Substitutions in a minibinder against the FaeA-like protein of Yersiniaceae

The starting design was an 87-residue minibinder that sat with its second and fourth helices against the target, a FaeA-like protein from Yersiniaceae. All structures and outcomes reported here are computational predictions, and none comes from an assay.

Target sequence: MEVLSPKKKEIRQLKQRLLYALLTLSPPLTQENELPPQHEWLSTRQLAEYINEGVYRARNLLLEMVANGDAIVSHGSVKNSLRWYPVATEQQRMVAARRKNGARTF

Starting binder sequence: SMTIEEAEKKIDELVKKYPDFDEVKDLKYLIYDIMDEVKPEGEELEKILNMLEKFAIENRKELPKMSEEELDKRFKEFYEEIKKALQ

A model of the two together, with the target as the first chain:
Amino acid sequence: MEVLSPKKKEIRQLKQRLLYALLTLSPPLTQENELPPQHEWLSTRQLAEYINEGVYRARNLLLEMVANGDAIVSHGSVKNSLRWYPVATEQQRMVAARRKNGARTF
Amino acid sequence: SMTIEEAEKKIDELVKKYPDFDEVKDLKYLIYDIMDEVKPEGEELEKILNMLEKFAIENRKELPKMSEEELDKRFKEFYEEIKKALQ
């Protein structure tokens, strides 16, 4: 059994908060179930502000999430920032949306 | 000689010292990564903290003006500067 260090536990919690922000704040898929235009995806700054961290830390965490398959990133900089979008089923997006609208955080 | 816990406390104090400089939060994260990689002790920790504060003072006006890509590049350069200084 492996016990997470306080630093590793904090990183995991930050990634969970980033995923929640991606699921709740990202624009929806189009009517054709296609990704919205990348300039509409969340920027690194927006996500950094959500978790109250700097842009450098948020960028690195998001890149790790992409490597783990939890998010995708724009093909390059869009308006001088990488853009991020969640990899999620429709069910995961609906659950996240309900928590946002219900104001329940338990 | 300085412990890791004392160094972390001093880094937190530095973050609070420059509250209008959001990029100092990124410096905290960068230093923690160096500490995990290099595992510095005593005088090395003091050197890292001195380099960190000097970097913050010298760059506080320019870092907020940088794009995401420029920040990433500058922080990676600083990371390597610290590692080289500890060799």
């Amino acid at each position: 059994m492996e016990v997470l260090s306080p630093k590793k536990k904090e990183i995991r919690q930050l990634k969970q908060r980033l995923l929640y922000a991606l699921l709740t704040l990202s624009p929806p898929l189009t009517q054709e179930n296609e990704l919205p235009p990348q300039h509409e995806w969340l920027s690194t700054r927006q996500l950094a502000e959500y978790i109250n961290e700097g842009v450098y830390r948020a960028r690195n965490l998001l890149l790790e999430m992409v490597a783990n398959g939890d998010a995708i990133v724009s093909h390059g900089s869009v308006k001088n920032s990488l853009r991020w979008y969640p990899v999620a089923t429709e069910q995961q997006r609906m659950v996240a949306a309900r928590r946002k609208n219900g104001a329940r955080t338990f | 000689s300085m412990t890791i816990e004392e160094a972390e406390k001093k880094i937190d104090e530095l973050v609070k010292k420059y509250p209008d400089f959001d990029e100092v939060k990124d410096l905290k994260y960068l230093i923690y990564d160096i500490m995990d990689e290099v595992k510095p002790e005593g005088e090395e920790l003091e050197k890292i903290l001195n380099m960190l504060e000097k970097f913050a003072i010298e760059n506080r006006k320019e870092l907020p003006k940088m794009s995401e890509e420029e920040l990433d590049k500058r922080f990676k350069e600083f990371y390597e500067e610290i590692k080289k200084a500890l060799q």

On binder helix 2, D26 hydrogen-bonded to the backbone of target V55, Y56 and R57, where a target helix begins. Binder K25 touched target N52 and E53, binder Y29 lay against target Y56, R57 and N60, and binder Y32, D33 and D36 met target K7. On helix 4, binder E68 reached target T44, S81 and L82, both E68 and D72 formed salt bridges with target R59, and binder F75 rested on target Y56. Each design below was made by substituting binder residues in the running best, initially this starting design, and was compared with it.

The first design carried D26->Y/E69->A/D72->Y. Binder D26 had held the backbone of target V55 to R57, E69 had only grazed target S77, and D72 had paired with target R59. This design underperformed in silico and was set aside. It could not be placed reliably on the target. Losing the polar contacts or adding bulky rings could have been responsible, but the substitutions were not separated here.

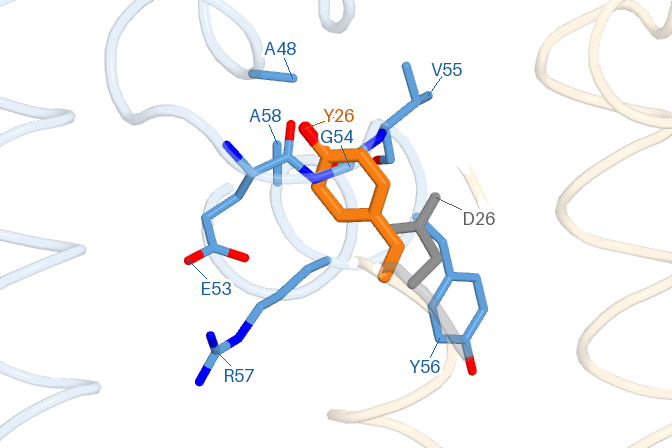
Binder D26->Y overlaid on the earlier pose near target G54 to R57, with the old side chain in gray, the new one in orange and target residues in blue. The close-ups each come from a single predicted structure, whose polar contacts are dashed; the text goes by what most predictions agree on, which may be fewer bonds.

The second design made the single substitution E68->V. The glutamate had hydrogen-bonded to target T44, S81 and the backbone of L82, besides pairing with R59. Valine underperformed in silico, and its binding geometry was uncertain. A short hydrocarbon side chain can supply neither hydrogen bonds nor charge, which probably left this polar site unsatisfied.

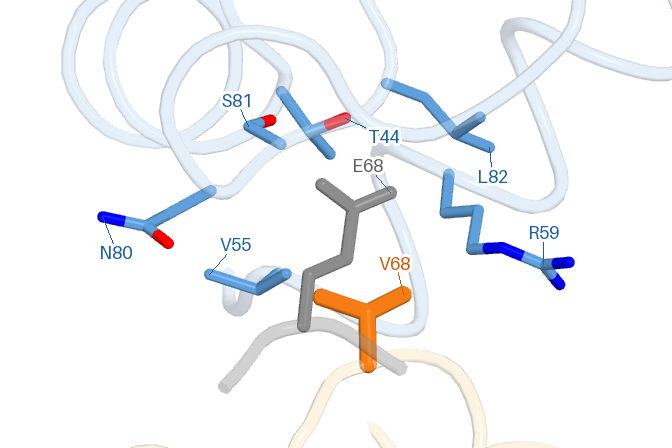
Binder E68->V beside target T44, R59, S81 and L82.

Next, D26->Y was made alone, replacing the aspartate that lay against target G54 and Y56 and bonded to the adjoining backbone. The result underperformed the running best in silico, with no dependable placement. Backbone NH groups are exposed at the start of a helix, and a small carboxylate is well suited to capping them. Tyrosine was probably too large to take over that role.

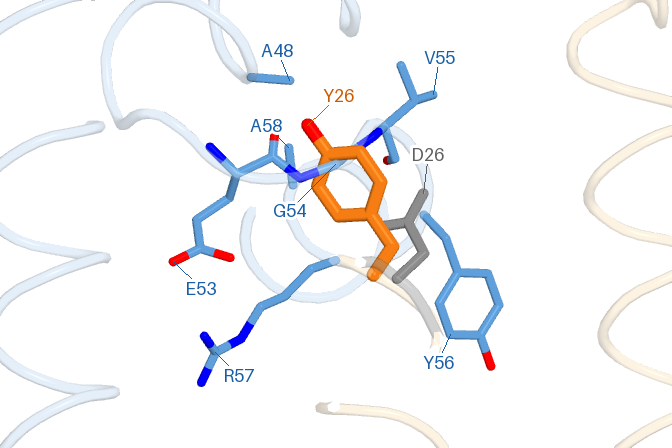
Binder D26->Y overlaid on the earlier pose, with target G54, V55, Y56 and R57.

E68->I replaced the binder glutamate that linked target T44, R59, S81 and L82. In silico, this design underperformed, and its contacts could not be assigned. Isoleucine offers more hydrophobic surface than valine, but that apparently did not compensate for the lost polar bonds.

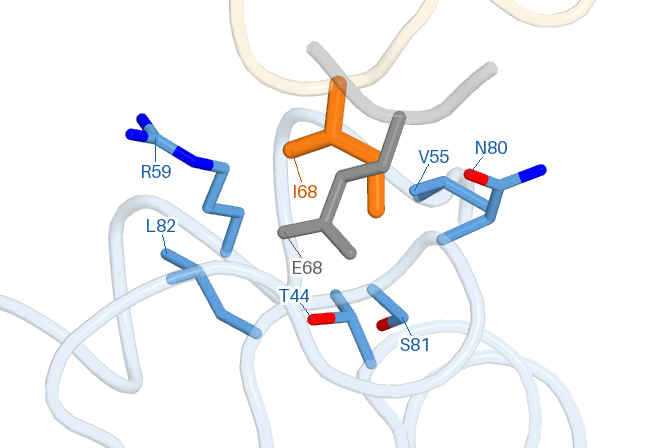
Binder E68->I among target T44, V55, R59 and S81.

E68->L put leucine in the same position, where glutamate had bonded to target T44, R59 and the loop at S81. It too underperformed in silico and gave no trustworthy complex. Leucine branches farther from the backbone than valine or isoleucine, so the shared problem was more likely the missing carboxylate than one particular shape.

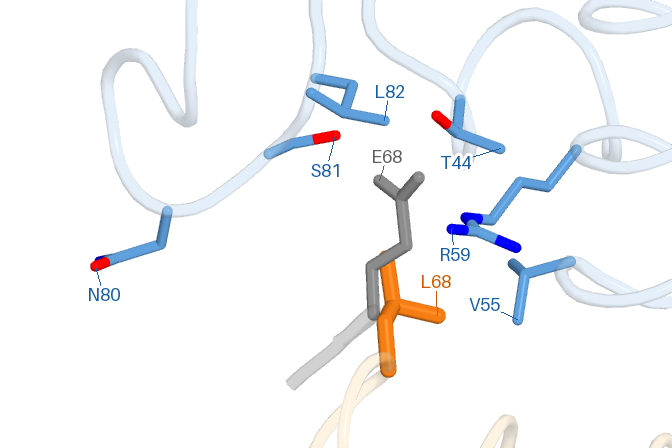
Binder E68->L with target T44, R59, S81 and L82.

The sixth design combined D26->Q/D36->W/D72->M. Binder D26 had capped the target helix, while D36 and D72 had formed salt bridges with target K7 and R59, respectively. The combination roughly matched the running best in silico and was not kept. Binder Q26 retained the backbone bonds to target V55 and Y56 but not R57, W36 found no lasting partner, and M72 lay against target Y56 and R59. Elsewhere, binder E8, Y29 and D33 gained polar contacts with target K7, R57 and Y56, respectively, while binder K25 and E68 lost their hydrogen bonds to target N52 and L82. Gains and losses may have cancelled.

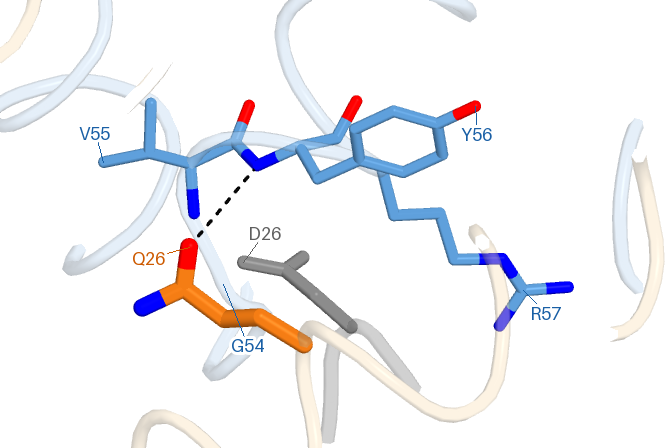
Binder D26->Q next to target G54, V55, Y56 and R57.

D72->S changed only the binder aspartate that lay against target R59 and paired with its charge. This design underperformed in silico, and no reliable arrangement of the complex emerged. Serine presumably gave up the salt bridge while being too small to offer packing in exchange.

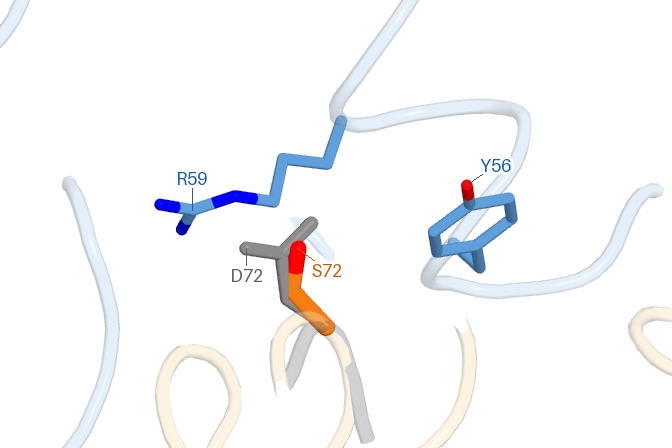
Binder D72->S near target Y56 and R59.

D72->M exchanged that same partner of target R59 for methionine. The design outperformed the starting design in silico by a wide margin and became the running best. Binder M72 packed against target V55, Y56 and R59. Binder Y29 and D33 gained hydrogen bonds to target R57 and Y56, respectively, and K25 shifted its bond to the backbone of target N52. Binder E68 stopped packing against R59 but kept the salt bridge. A long, flexible, nonpolar side chain probably suited this patch because it could cover the valine, the tyrosine ring and the hydrocarbon stem of the arginine together. The result also suggested that D26->Q, D36->W or both had offset the benefit of methionine in the sixth design.

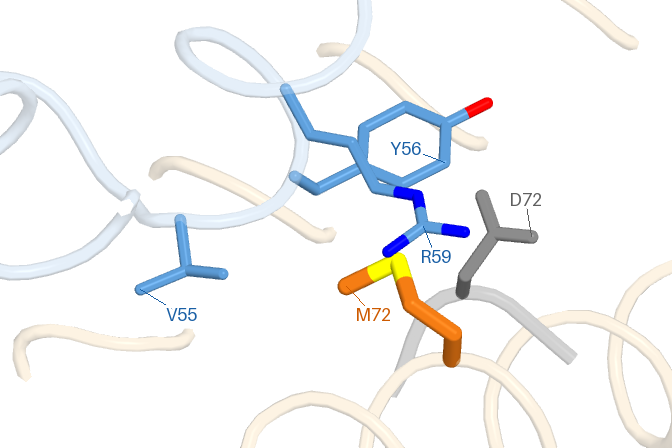
Binder D72->M near target V55, Y56 and R59.

With M72 carried forward, E68->R replaced a glutamate that still bonded to target T44, R59, S81 and L82 and also touched V55. It underperformed the running best severely in silico, leaving the binder's position unresolved. Arginine would bring a positive charge near target R59 and could not accept hydrogen bonds as glutamate did. As with the hydrophobic replacements, the site appeared to need the carboxylate.

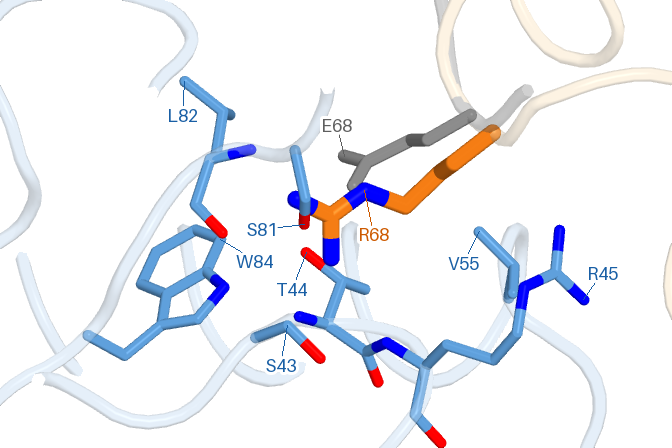
Binder E68->R overlaid on the earlier pose, with target T44, R45, S81 and L82.

The tenth design introduced D22->N/L30->V/S67->D. Binder D22 had made no consistent contact, L30 had rested on target Y56, and the loop residue S67 had only brushed target R45 and N80. This design outperformed the running best in silico, and all three substitutions were carried forward. Binder N22 now lay against target E53 and hydrogen-bonded to its backbone, V30 stayed on Y56, and D67 packed and hydrogen-bonded with target N80. Removing a negative charge near E53 may have eased repulsion, and the bond to N80 may have secured the edge of the interface, but no substitution could be credited individually.

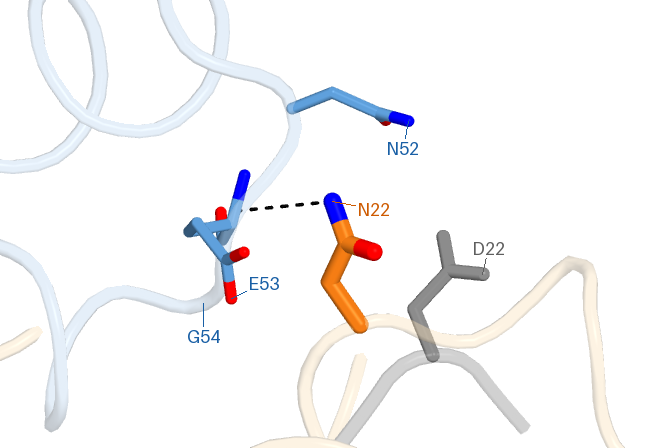
Binder D22->N alongside target N52, E53 and G54.

D33->E lengthened a helix 2 side chain that had both touched and hydrogen-bonded to target Y56. In silico it underperformed the new running best. Glutamate kept both interactions, and binder L71 gained packing against target V55, so the contacts did not explain the decline.

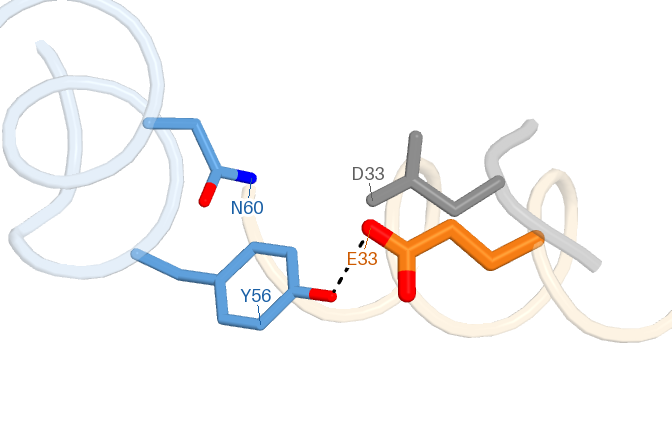
Binder D33->E with target Y56 and N60.

D26->Y was then made in this background, where the aspartate still capped the backbone of target V55 to R57. The design underperformed heavily in silico and had no credible docked position. The contacts gained since the start evidently did not make up for replacing the small capping residue with a ring.

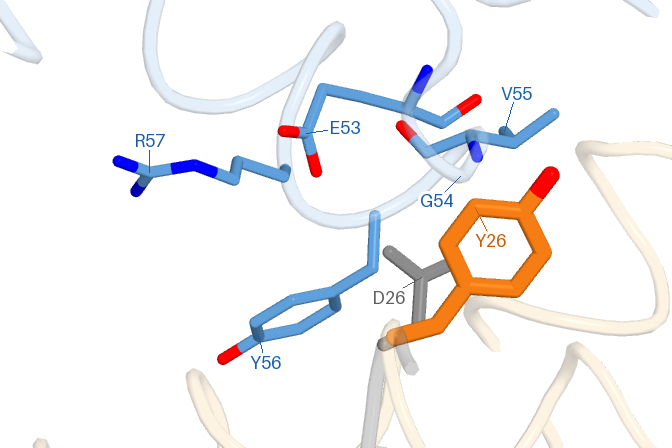
Binder D26->Y overlaid on the earlier pose beside target E53 to R57.

The thirteenth design carried E8->D/V30->T/D33->E. Binder E8, on helix 1, had made only glancing contact with target K7, while V30 and D33 had both lain against target Y56, D33 with a hydrogen bond. This combination underperformed in silico by a large margin. Neither D8 nor E33 held a steady contact, and T30 scarcely reached Y56. Binder K25 lost its salt bridge to target E53 and D67 its hydrogen bond to target N80, while binder E69 traded packing at target S77 for a salt bridge with R59. Poorer enclosure of Y56 was a plausible cause. The decline exceeded that from D33->E alone, suggesting that one or both of the other substitutions contributed.

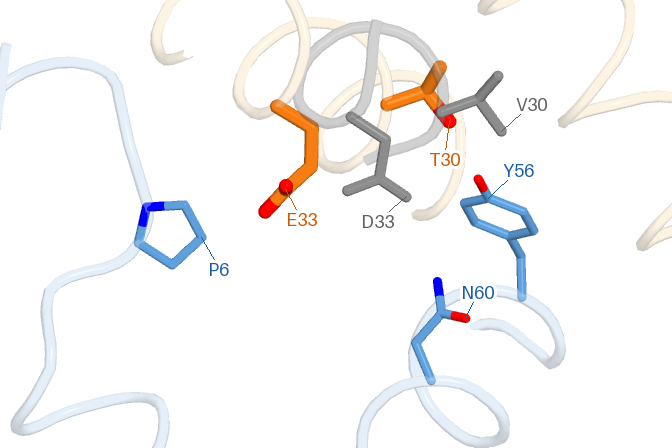
Binder D33->E and V30->T with target P6, Y56 and N60.

D33->N placed an amide where the binder aspartate had touched and hydrogen-bonded to target Y56. It performed about level with the running best in silico and was not adopted. Asparagine preserved the hydrogen bond, though not the packing. Taken with the glutamate result, this suggested that side-chain length mattered more here than charge.

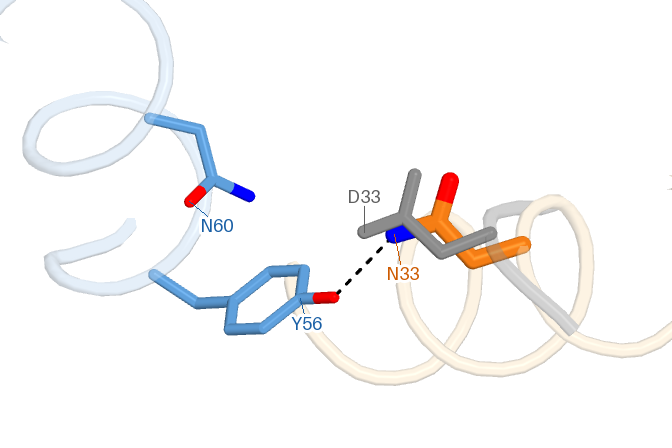
Binder D33->N beside target Y56 and N60.

E68->I/L71->S/F75->I altered helix 4. Binder E68 had bonded to target T44, R59, S81 and L82, L71 had lightly touched target V55, and F75 had rested against target Y56. In silico the design greatly underperformed, and its interface could not be defined. E68->I had already been unfavorable alone in the starting design. Changing the leucine and phenylalanine may have added to the loss, but their effects were not isolated.

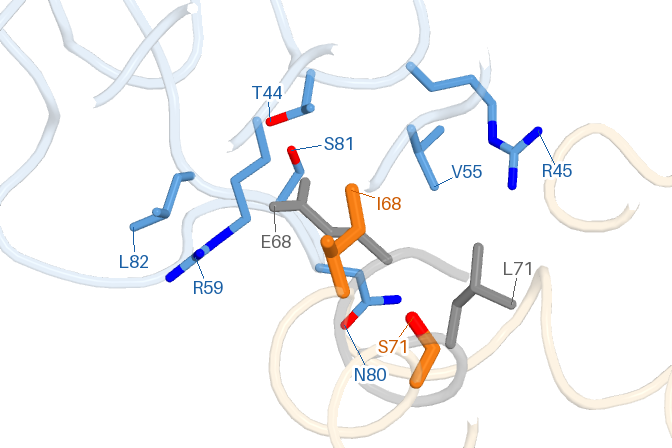
Binder E68->I and L71->S among target T44, V55, R59 and S81.

R74->K exchanged one basic residue for another at a helix 4 position with no persistent target contact. The design neither outperformed nor underperformed appreciably in silico, so the running best was retained. Lysine likewise made no steady contact, which probably explained the neutral result, although binder L71 gained packing against target V55.

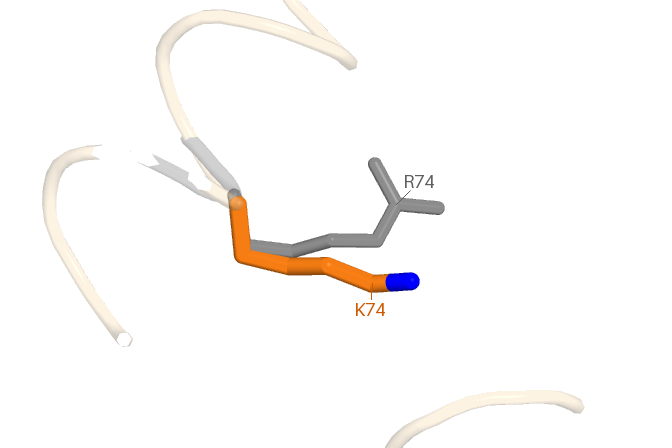
Binder R74->K, with no target residue close enough to be drawn.

The best design overall was the tenth, which carried D22->N/L30->V/S67->D/D72->M relative to the start. It far outperformed the starting design in silico, and its interface was predicted with confidence.

Final binder sequence: SMTIEEAEKKIDELVKKYPDFNEVKDLKYVIYDIMDEVKPEGEELEKILNMLEKFAIENRKELPKMDEEELMKRFKEFYEEIKKALQ

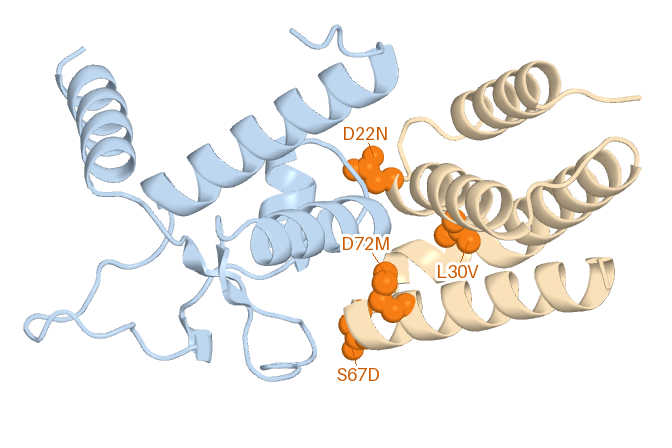
The whole final complex, with the target in pale blue, the binder in pale orange and the side chains that differ from the start as orange spheres.

The predictions favored a binder with acidic anchors on either side of a packed center. One anchor was aspartate at binder position 26, capping the backbone of target V55 to R57. The other was glutamate at 68, bonded to target T44, R59, S81 and L82. In the center, methionine at 72 gave the clearest gain in predicted binding by covering target V55, Y56 and R59. Binder Y29, V30 and F75 supplied further aromatic and nonpolar surface around Y56, and position 33 favored a short hydrogen-bonding partner for it, either aspartate or asparagine.

At the rim, the favored design used polar residues whose separate contributions remained unknown: binder N22 and K25 at target N52 and E53, binder E23 at target R45, and binder D67 and E69 at target N80 and S77. The predictions disfavored tyrosine at binder position 26, branched hydrophobic residues or arginine at 68, serine at 72 and glutamate at 33.